Recognition of a mixed-charge helical surface by an antibody Fv

A surface that mingles acidic, basic and nonpolar side chains poses a problem of placement: a partner must cover the nonpolar groups without stranding a charge or meeting it with its like. The target here, a TonB C-terminal domain-containing protein from Pasteurella (possibly one domain of it), presented such a site on its helices and adjoining loops. Every structure and every judgment of binding below was computed rather than measured.

Target sequence: MKPLKLLFCLLLTSCTIKETAYSPIKDNHSPPIYSGCEQYGKEQLKRCFQTKISQHIYKYSDTLKSYASDKEEPIKITVFFNIEKTGIVKITSVKPEIMKQDIVDILKRLPPIKPAMNNNKPVTAEFRLPIRIQFSK

Starting Fv: VH: EVQLVESGGGLVQPDGSLRLSCAVSGYTKKDGNALNWIRQAPGKGLEWVASVRYGGSIRYNPSVKGRITISRDDSKNTFYLQMNSLRAEDTAVYYCARENLKLRPRPFDVWGQGTLVTVSS VL: DIQLTQSPSSLSASVGDRVTITCRASQSISFYGVSFLNWYQQKPGKAPKLLIYAASKLQSGVPSRFSGSGSGTDFTLTISSLQPEDFATYYCQQSYSTPRTFGQGTKVEIK

Computed backbone of the complex, before any changes:
């Protein structure tokens, strides 16, 4: 089988993360912080977070090769997950569902993430992560 | 070659407990393998019971949730199925099977010969 | 849960007959052109043996008289010329979702 190249959020606007658990009080609001992203401001934190999650998925993506199409068509999935108040990542859904167990297994290897904060209190944040898996020759 | 050998079956009373073993040879603890338990009641079809992936998740059939636990001993290359609160409907031959996560569409391509569990009537 | 329904539940046939077994899934089990449907043969007192994977691909060591077809929800296993060693029970199985599920089986007997 040829080496798998994963194109996570490589194409600009196809990668979005939705944060719907935030309070409307923006002055005391912070996004989740993945280890190694602590030095960035809010906008760069979101990008850093997306990059770290994509790198993690790529690192543990060996079993995803079994979904490779003979047509070399990229596989498109969308992962819906929460970062809980505790920092634990919880997958809420994966579309299409066939890949859910694989994505759960990959993301279970994440350490706890610093949760989103509102008024110095941790809050659950919701995310939508589109992923494109590109196979190479 | 991969080989799977089940053991630990036998006669057990209702509400009793039993631990089945699946000894594995020929496959390593690498990603890309999952061990599954599949059972077959006498004269009946096949029912998937549970799975565990190397370095990954455990999944159970809802029909057995709360009564069955998978564990493993990596030093012995052995997987276990702990069954509690056994009932007559748990009487079956229990197979372990390798799920090849790298072969699309992830079939059960290697099976053990099974071990019989009889919950007394 | 994805339910698989096989037809017929049993059949009687003679050596040399062409045998056809169907399997219907309660929802599509195809993904990017690949069907997550497998076929197993089980002889009395023995473990199941993989015959066909991905609906139509023959497992190594399986005779060419076995073939599979179908996509989406409807699948067929065919034995082109039945042999004495083919009298067994046949199961379809989906690997699309958890729990993995099997058809109820089709018993092929000597007429």
């Amino acid at each position: 089988m040829k080496p798998l190249k994963l194109l996570f959020c490589l194409l600009l606007t196809s990668c979005t993360i939705k944060e719907t658990a935030y309070s409307p009080i923006k002055d005391n609001h912070s996004p989740p912080i993945y280890s190694g992203c602590e030095q960035y401001g809010k906008e760069q934190l979101k990008r850093c977070f997306q990059t770290k999650i994509s790198q993690h998925i790529y690192k543990y993506s060996d079993t995803l090769k079994s979904y490779a199409s003979d047509k070399e068509e990229p596989i498109k999935i969308t992962v819906f997950f929460n970062i809980e108040k505790t920092g634990i990542v919880k997958i809420t859904s994966v579309k299409p569902e066939i890949m859910k167990q694989d994505i759960v297994d990959i993301l279970k290897r994440l350490p706890p993430i610093k949760p989103a904060m509102n008024n110095n209190k941790p809050v659950t944040a919701e995310f939508r992560l589109p992923i494109r898996i590109q196979f190479s020759k | 070659e991969v080989q799977l050998v089940e053991s630990g079956g036998g006669l057990v009373q209702p509400d009793g407990s039993l631990r089945l073993s699946c000894a594995v040879s020929g496959y390593t603890k690498k990603d890309g393998n999952a061990l599954n338990w599949i059972r077959q009641a006498p004269g009946k079809g096949l029912e998937w019971v549970a799975s565990v992936r190397y370095g990954g998740s455990i999944r159970y059939n809802p029909s057995v949730k709360g009564r069955i636990t998978i564990s493993r001993d990596d030093s012995k290359n052995t997987f276990y199925l702990q069954m509690n609160s056994l009932r007559a409907e748990d009487t079956a031959v229990y197979y372990c099977a390798r799920e090849n996560l790298k072969l699309r569409p992830r079939p059960f391509d290697v099976w053990g010969q099974g071990t019989l569990v009889t919950v007394s009537s | 849960d994805i339910q698989l329904t096989q037809s017929p539940s049993s059949l009687s046939a003679s050596v040399g007959d062409r045998v056809t077994i169907t399997c219907r899934a309660s929802q599509s089990i195809s993904f990017y052109g690949v069907s997550f449907l497998n076929w197993y043969q089980q002889k009395p007192g023995k473990a199941p043996k993989l015959l066909i994977y991905a609906a139509s691909k023959l497992q190594s060591g399986v005779p060419s008289r076995f073939s599979g077809s179908g996509s989406g929800t409807d699948f067929t296993l065919t034995i082109s010329s039945l042999q004495p060693e083919d009298f067994a029970t046949y199961y379809c199985q989906q690997s699309y979702s958890t729990p993995r599920t099997f058809g109820q089986g089709t018993k092929v007997e000597i007429k």

Numbering is sequential along each chain. Binder residues carry the prefix VH or VL, and residues without one are the target's. Each trial was compared with the parent, the best design up to that point.

Trial 1. VH L101I was combined with VL Y32V/Y96F. VH L101, in CDR-H3, had packed on T63 and made a backbone hydrogen bond to S66. VL Y32, in CDR-L1, had touched E73, I75 and K76, and VL Y96, in CDR-L3, had rested on I98. Checked in silico, the set looked like a large downgrade. No reliable pose emerged, so the loss could not be traced to one edit.

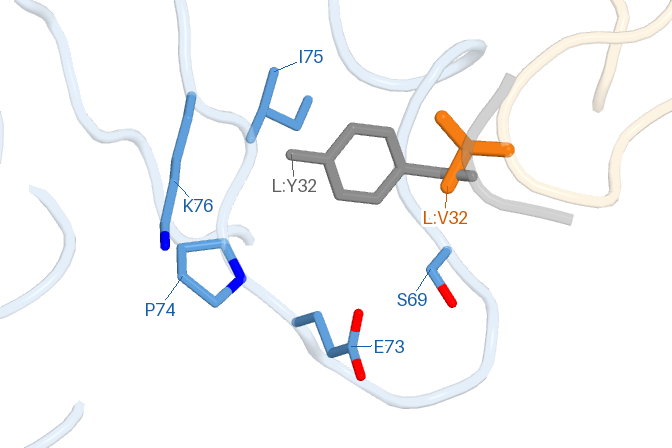
VL Y32V near E73, I75 and K76, with the old side chain gray, the new one orange and target residues blue. In every panel, a dashed line is a polar contact in that particular model; the text follows the consensus of the predictions, so the two can differ.

Trial 2. VH G32Y/G55V/L103R altered each heavy-chain CDR. The glycines had grazed T63 and R109, respectively, and the leucine had no lasting contact. Given these edits, the model expected improved binding, and the variant became the parent. VH Y32 packed on and hydrogen-bonded to D62, VH V55 made a backbone hydrogen bond to R109, and VH R103 brushed S66. Filling the space beside the glycines probably helped, although no edit was tested alone.

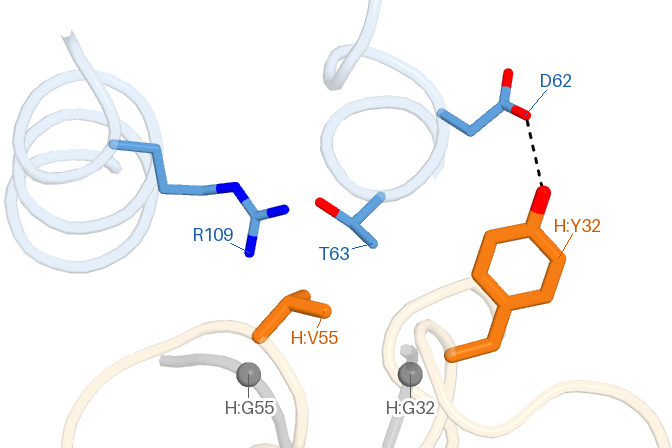
VH G32Y/G55V with D62, T63 and R109.

Trial 3. VH L101Q came with VL F31L/Y96I. The leucine had met T63 and S66, VL F31 had covered Y67, I75, P96 and I98, and VL Y96 had shared I98. The edits were expected to weaken binding greatly. The model could not place the variant with confidence. Reduced nonpolar coverage in both chains was one possible cause.

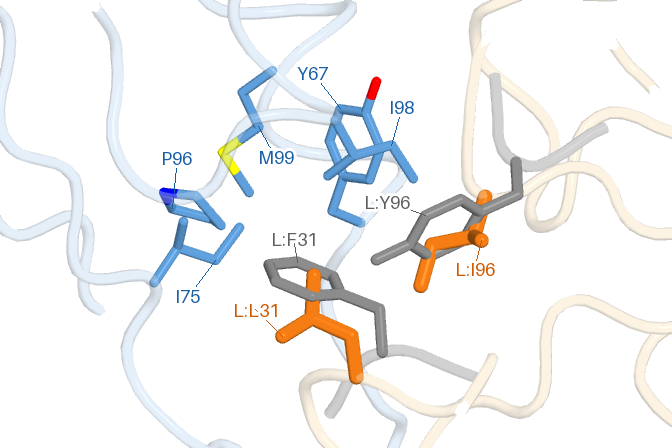
VL F31L/Y96I with Y67, I75, P96, I98 and M99.

Trial 4. VH Y32D/R53W/V55A replaced the partners of D62 and R109, along with a CDR-H2 arginine that had packed on Q101 and formed salt bridges with D102 and D105. On examination, predicted binding was essentially unaffected, and the parent stayed. VH W53 packed on the arginine's former partners, VH A55 only skimmed R109, and VH D32 brought a like charge near D62, which gained a salt bridge from VH K102. That bridge and the broad indole ring may have offset the losses.

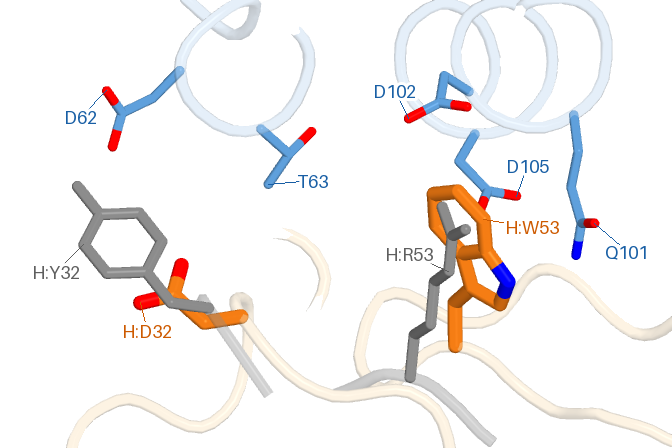
VH R53W/Y32D with D62, T63, Q101, D102 and D105.

Trial 5. VH L101N accompanied VL F31R/Y32I. The leucine had lain against T63 and S66, the phenylalanine on the patch around I98, and the tyrosine on E73 and I75, with a backbone hydrogen bond to S69. In silico, this looked like a severe downgrade. No dependable complex was obtained. An arginine would plausibly suit the nonpolar patch poorly, but its effect could not be separated from the others.

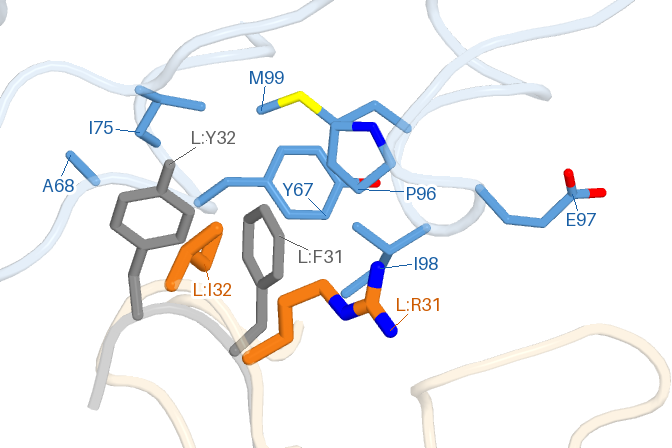
VL Y32I/F31R, overlaid on the parent's pose, with Y67, I75, P96, I98 and M99.

Trial 6. VH R53I/G56T was joined by VL Y32L. The arginine had paired with D102 and D105, the glycine had grazed D105, and the tyrosine had met S69, E73 and I75. Given this set, the model expected diminished binding. Both new VH residues merely brushed R109, and VL L32 scarcely reached Y67. VH R59 took up a salt bridge with D102, but VH Y32 lost D62 and VH S57 lost its hydrogen bond to D105. Unlike tryptophan, isoleucine was perhaps too short to cover the arginine's site.

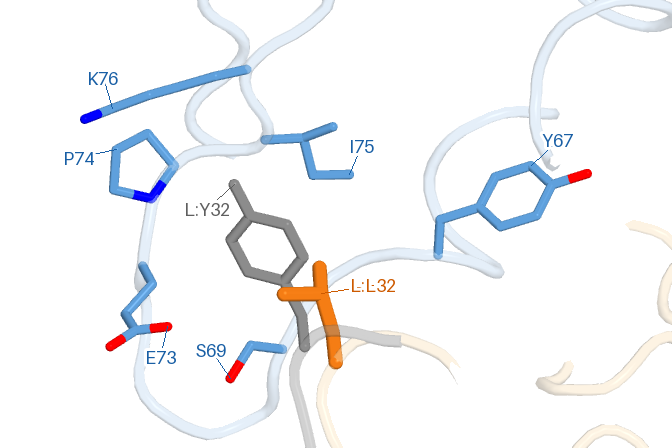
VL Y32L with Y67, S69, E73 and I75.

Trial 7. VH R59Y/R104L was paired with VL F31D. VH R59 had packed on Q101, close to the like charge of K108. VH R104 had touched S66 and A68 and formed a salt bridge with D70, while VL F31 had covered the nonpolar patch. The edits were expected to leave binding about as it was, and were not kept. VH Y59 retained Q101, VH L104 packed on S66 and Y67, and VH L101 lost its bond to S66. VL D31 made no lasting contact, but VL Y32 moved onto I98 and M99. This substitute ring, with relief of the repulsion near K108, may have compensated.

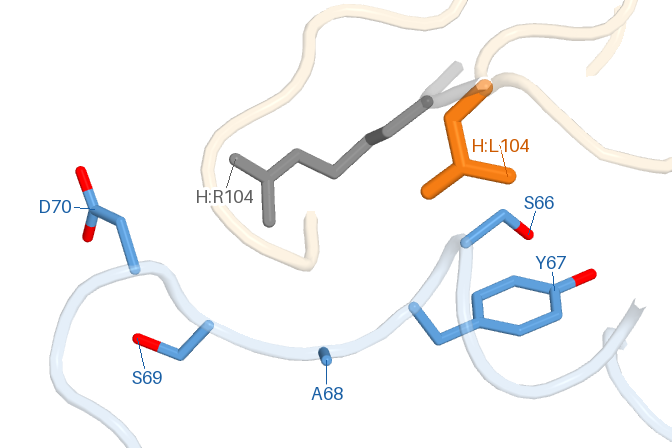
VH R104L with S66, Y67, A68 and D70.

Trial 8. VH V55Y/L101A/R106K changed the valine at R109, the leucine at T63 and S66, and a CDR-H3 arginine. That arginine had hydrogen-bonded to S66, Y67 and the T63 backbone, packed on Y67 and formed a salt bridge with D102. In the calculation, binding was greatly diminished. The pose was left unresolved. Lysine keeps the charge but lacks the flat, multiply donating guanidinium group, which may have mattered alongside the shortened leucine.

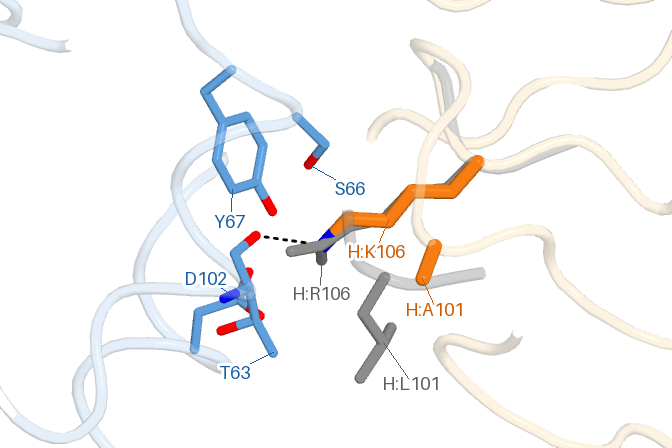
VH R106K/L101A with T63, S66, Y67 and D102.

Trial 9. VH D31K/R104D/R106Y changed a CDR-H1 aspartate without steady contacts and the arginines paired with D70 and D102. Checked in silico, the combination looked like a major downgrade. It yielded no trustworthy pose. Removing these salt bridges while setting a carboxylate near D70 probably spoiled the charge match of CDR-H3.

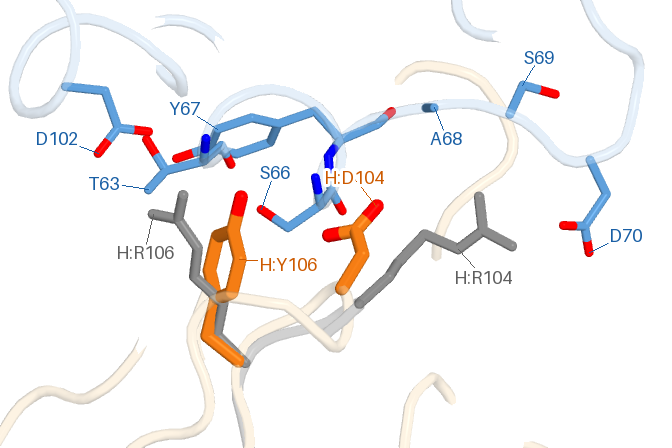
VH R106Y/R104D, overlaid on the parent's pose, with T63, S66, Y67, D70 and D102.

Trial 10. VH R53G/R103I came with VL Y32F. VH R53 had engaged Q101, D102 and D105, VH R103 had grazed S66, and the tyrosine had met S69, E73 and I75. Given these edits, the model expected much poorer binding. It found no convincing arrangement of the complex. Glycine offers neither charge nor bulk at VH 53, a plausible but unproven cause.

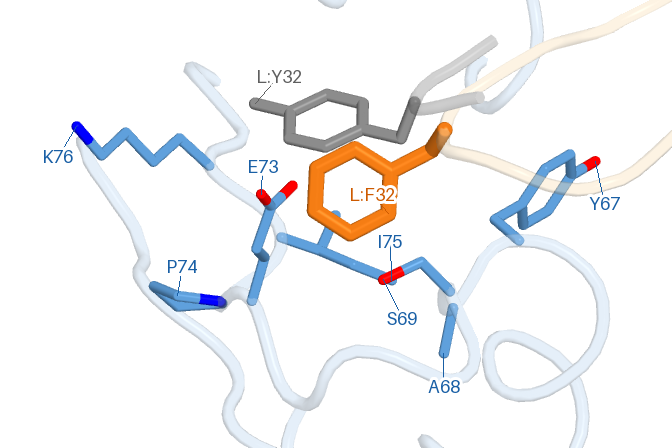
VL Y32F with Y67, S69, E73, I75 and K76.

Trial 11. VH L101V/K102Y was combined with VL F31D. The leucine had contacted T63 and S66, the lysine had sat near the like charge of K65, and the phenylalanine had lain on the patch around I98. The set was expected to weaken binding sharply. Its placement was uncertain. Because VL F31D had been tolerated in trial 7, albeit with different companions, suspicion fell more on the CDR-H3 edits.

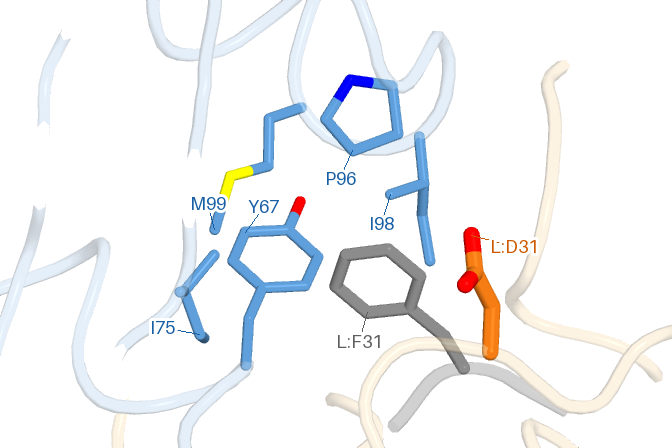
VL F31D, overlaid on the parent's pose, with Y67, I75, P96, I98 and M99.

Trial 12. VH L101P alone replaced the leucine that packed on T63 and bonded through its backbone to S66. When it was examined, predicted binding was greatly diminished. No credible pose remained. Proline lacks an amide hydrogen and constrains the main chain, so it may have distorted the loop. Every earlier replacement here had also accompanied a large loss, suggesting that leucine's shape mattered too.

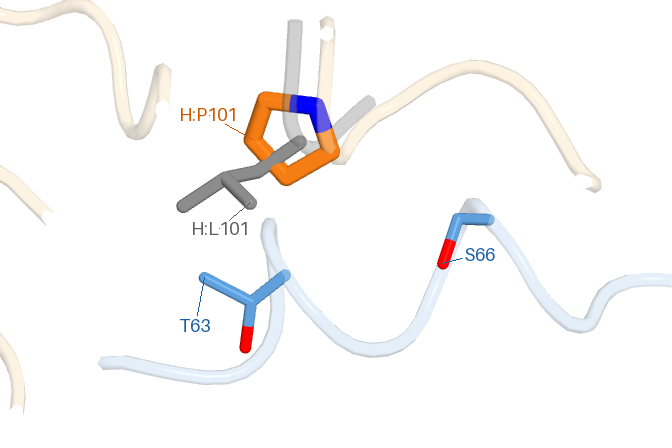
VH L101P with T63 and S66.

Trial 13. VL Y32N alone replaced the tyrosine that packed on E73 and I75 and made a backbone hydrogen bond to S69. In silico, it looked like an upgrade, and it was carried forward. VL N32 hydrogen-bonded to the Y67 backbone and packed on S69, while VL F31 lost I75. A compact amide apparently suited this exposed main chain, offering a side-chain hydrogen bond that the nonpolar replacements tried earlier could not.

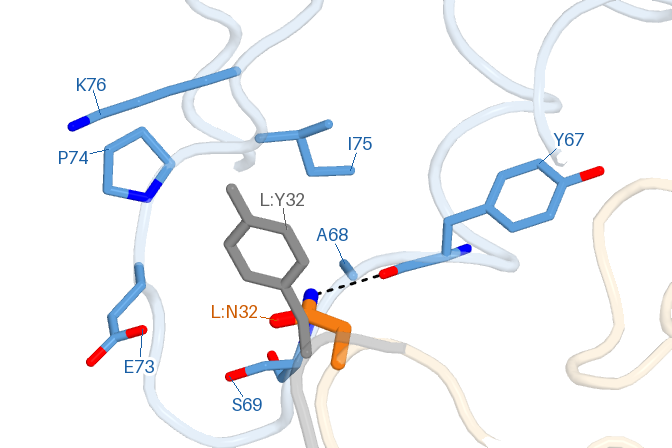
VL Y32N with Y67, S69, E73 and I75.

Trial 14. VH K29I/S57T/K102T changed a CDR-H1 lysine with no lasting contact, a CDR-H2 serine hydrogen-bonded to D105, and the lysine that packed on D62 near K65. Given these edits, the model expected improved binding, and the variant became the parent. VH T57 hydrogen-bonded to both D105 and K108, VH T102 packed on D62 and T63, and VH I29 remained uninvolved. VH R59 lost its packing on Q101, as did VL N32 on S69. The added hydrogen bond and the removal of a charge near K65 may have shared the credit.

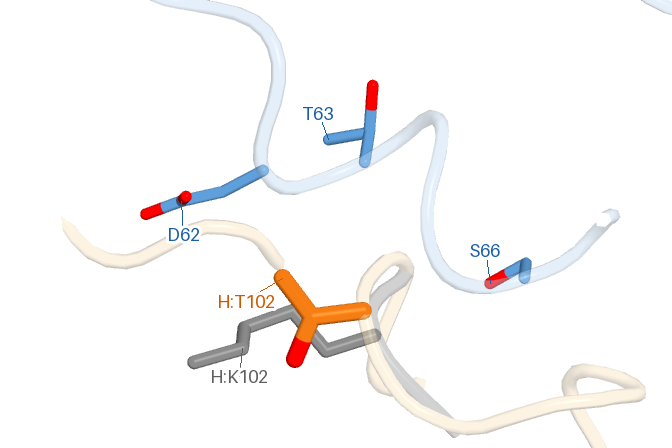
VH K102T with D62, T63 and S66.

Trial 15. VH N33Y replaced a CDR-H1 asparagine that made no steady contact. The edit was expected to leave binding much as it was, and the parent was retained. The tyrosine did not engage the target either, though VL N32 regained its packing on S69. The position probably lay too far from the surface for added bulk to matter.

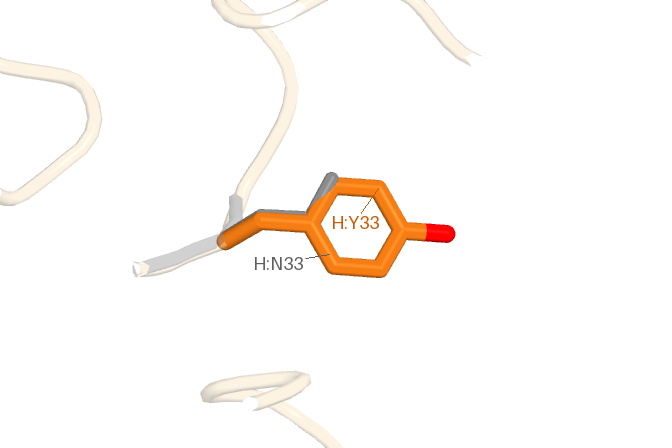
VH N33Y, with no target residue near enough to be drawn.

Trial 16. VH V55G/R106D accompanied VL Y96K. The valine had by now packed on D105, K108 and R109, the arginine had linked T63, S66 and Y67 to D102, and the tyrosine had rested on I98. In the model, binding was severely diminished. No well-defined complex formed. An aspartate facing D102 and a lysine against I98 were both likely mismatches, compounded by the loss of the valine's packing.

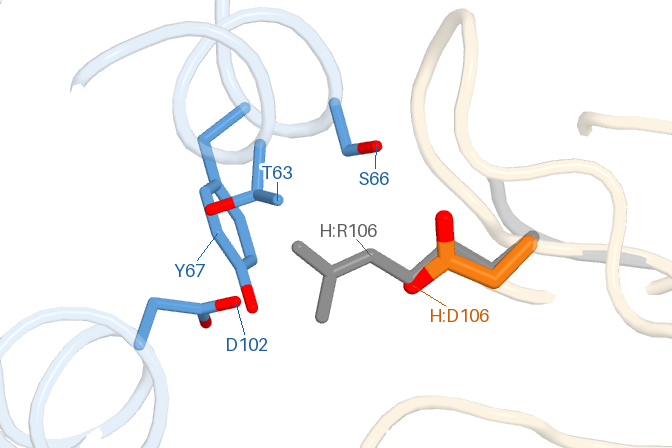
VH R106D, overlaid on the parent's pose, with T63, S66, Y67 and D102.

Trial 17. VH R103I/R106Q came with VL Y96N. VH R103 had brushed S66, VH R106 had held its network between T63 and D102, and the tyrosine had covered I98. Checked in silico, the set looked like a large downgrade. VH I103, VH Q106 and VL N96 only grazed S66, D102 and I98, respectively. VH R104 picked up the T63 backbone, but the bonds from VH L101 to S66 and VH T57 to K108 disappeared. The shorter, neutral glutamine seemingly could not sustain the network.

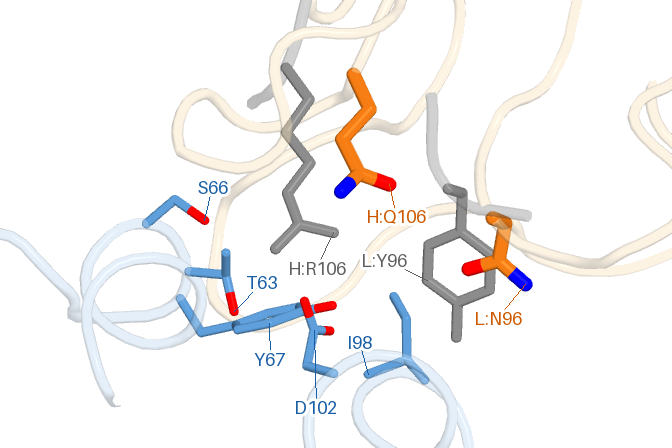
VH R106Q/Y96N, the latter edit in VL, with T63, S66, Y67, I98 and D102.

The best design was that of trial 14, carrying VH K29I/G32Y/G55V/S57T/K102T/L103R and VL Y32N. Its interface was modelled with confidence, and it was predicted to bind far better than the starting Fv.

Final Fv: VH: EVQLVESGGGLVQPDGSLRLSCAVSGYTIKDYNALNWIRQAPGKGLEWVASVRYVGTIRYNPSVKGRITISRDDSKNTFYLQMNSLRAEDTAVYYCARENLTRRPRPFDVWGQGTLVTVSS VL: DIQLTQSPSSLSASVGDRVTITCRASQSISFNGVSFLNWYQQKPGKAPKLLIYAASKLQSGVPSRFSGSGSGTDFTLTISSLQPEDFATYYCQQSYSTPRTFGQGTKVEIK

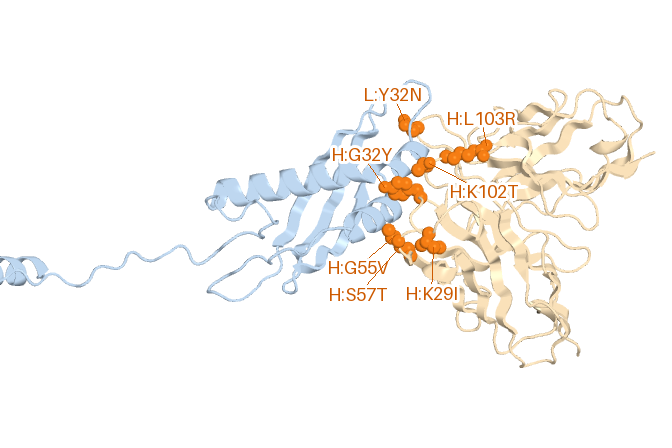
The final complex, with the target pale blue, the binder pale orange and side chains that differ from the start as orange spheres.

The predictions favored a CDR-H3 core of leucine at VH 101, against T63 and S66, and arginine at VH 106, joining T63, S66 and Y67 to D102. Every variant that altered either fared far worse, although only VH L101P was isolated. At VH 53, facing Q101, D102 and D105, they favored arginine; tryptophan was tolerated in combination, whereas smaller residues accompanied losses.

Around this core, the favored set included tyrosine at VH 32 and threonine at VH 102 over D62 and T63, with valine at VH 55 and threonine at VH 57 along D105 and K108. VL 32 did best with a small amide directed at the Y67 backbone. The aromatic rings of VL F31, VL F36 and VL Y96 covered the patch around I98, and VH R104 and VL K57 paired with D70, although VL F31 and VH R104 proved replaceable in one combination. The predictions argued against proline at VH 101 and, less directly, against acids facing D70 or D102 and against stripping the I98 patch of its nonpolar cover.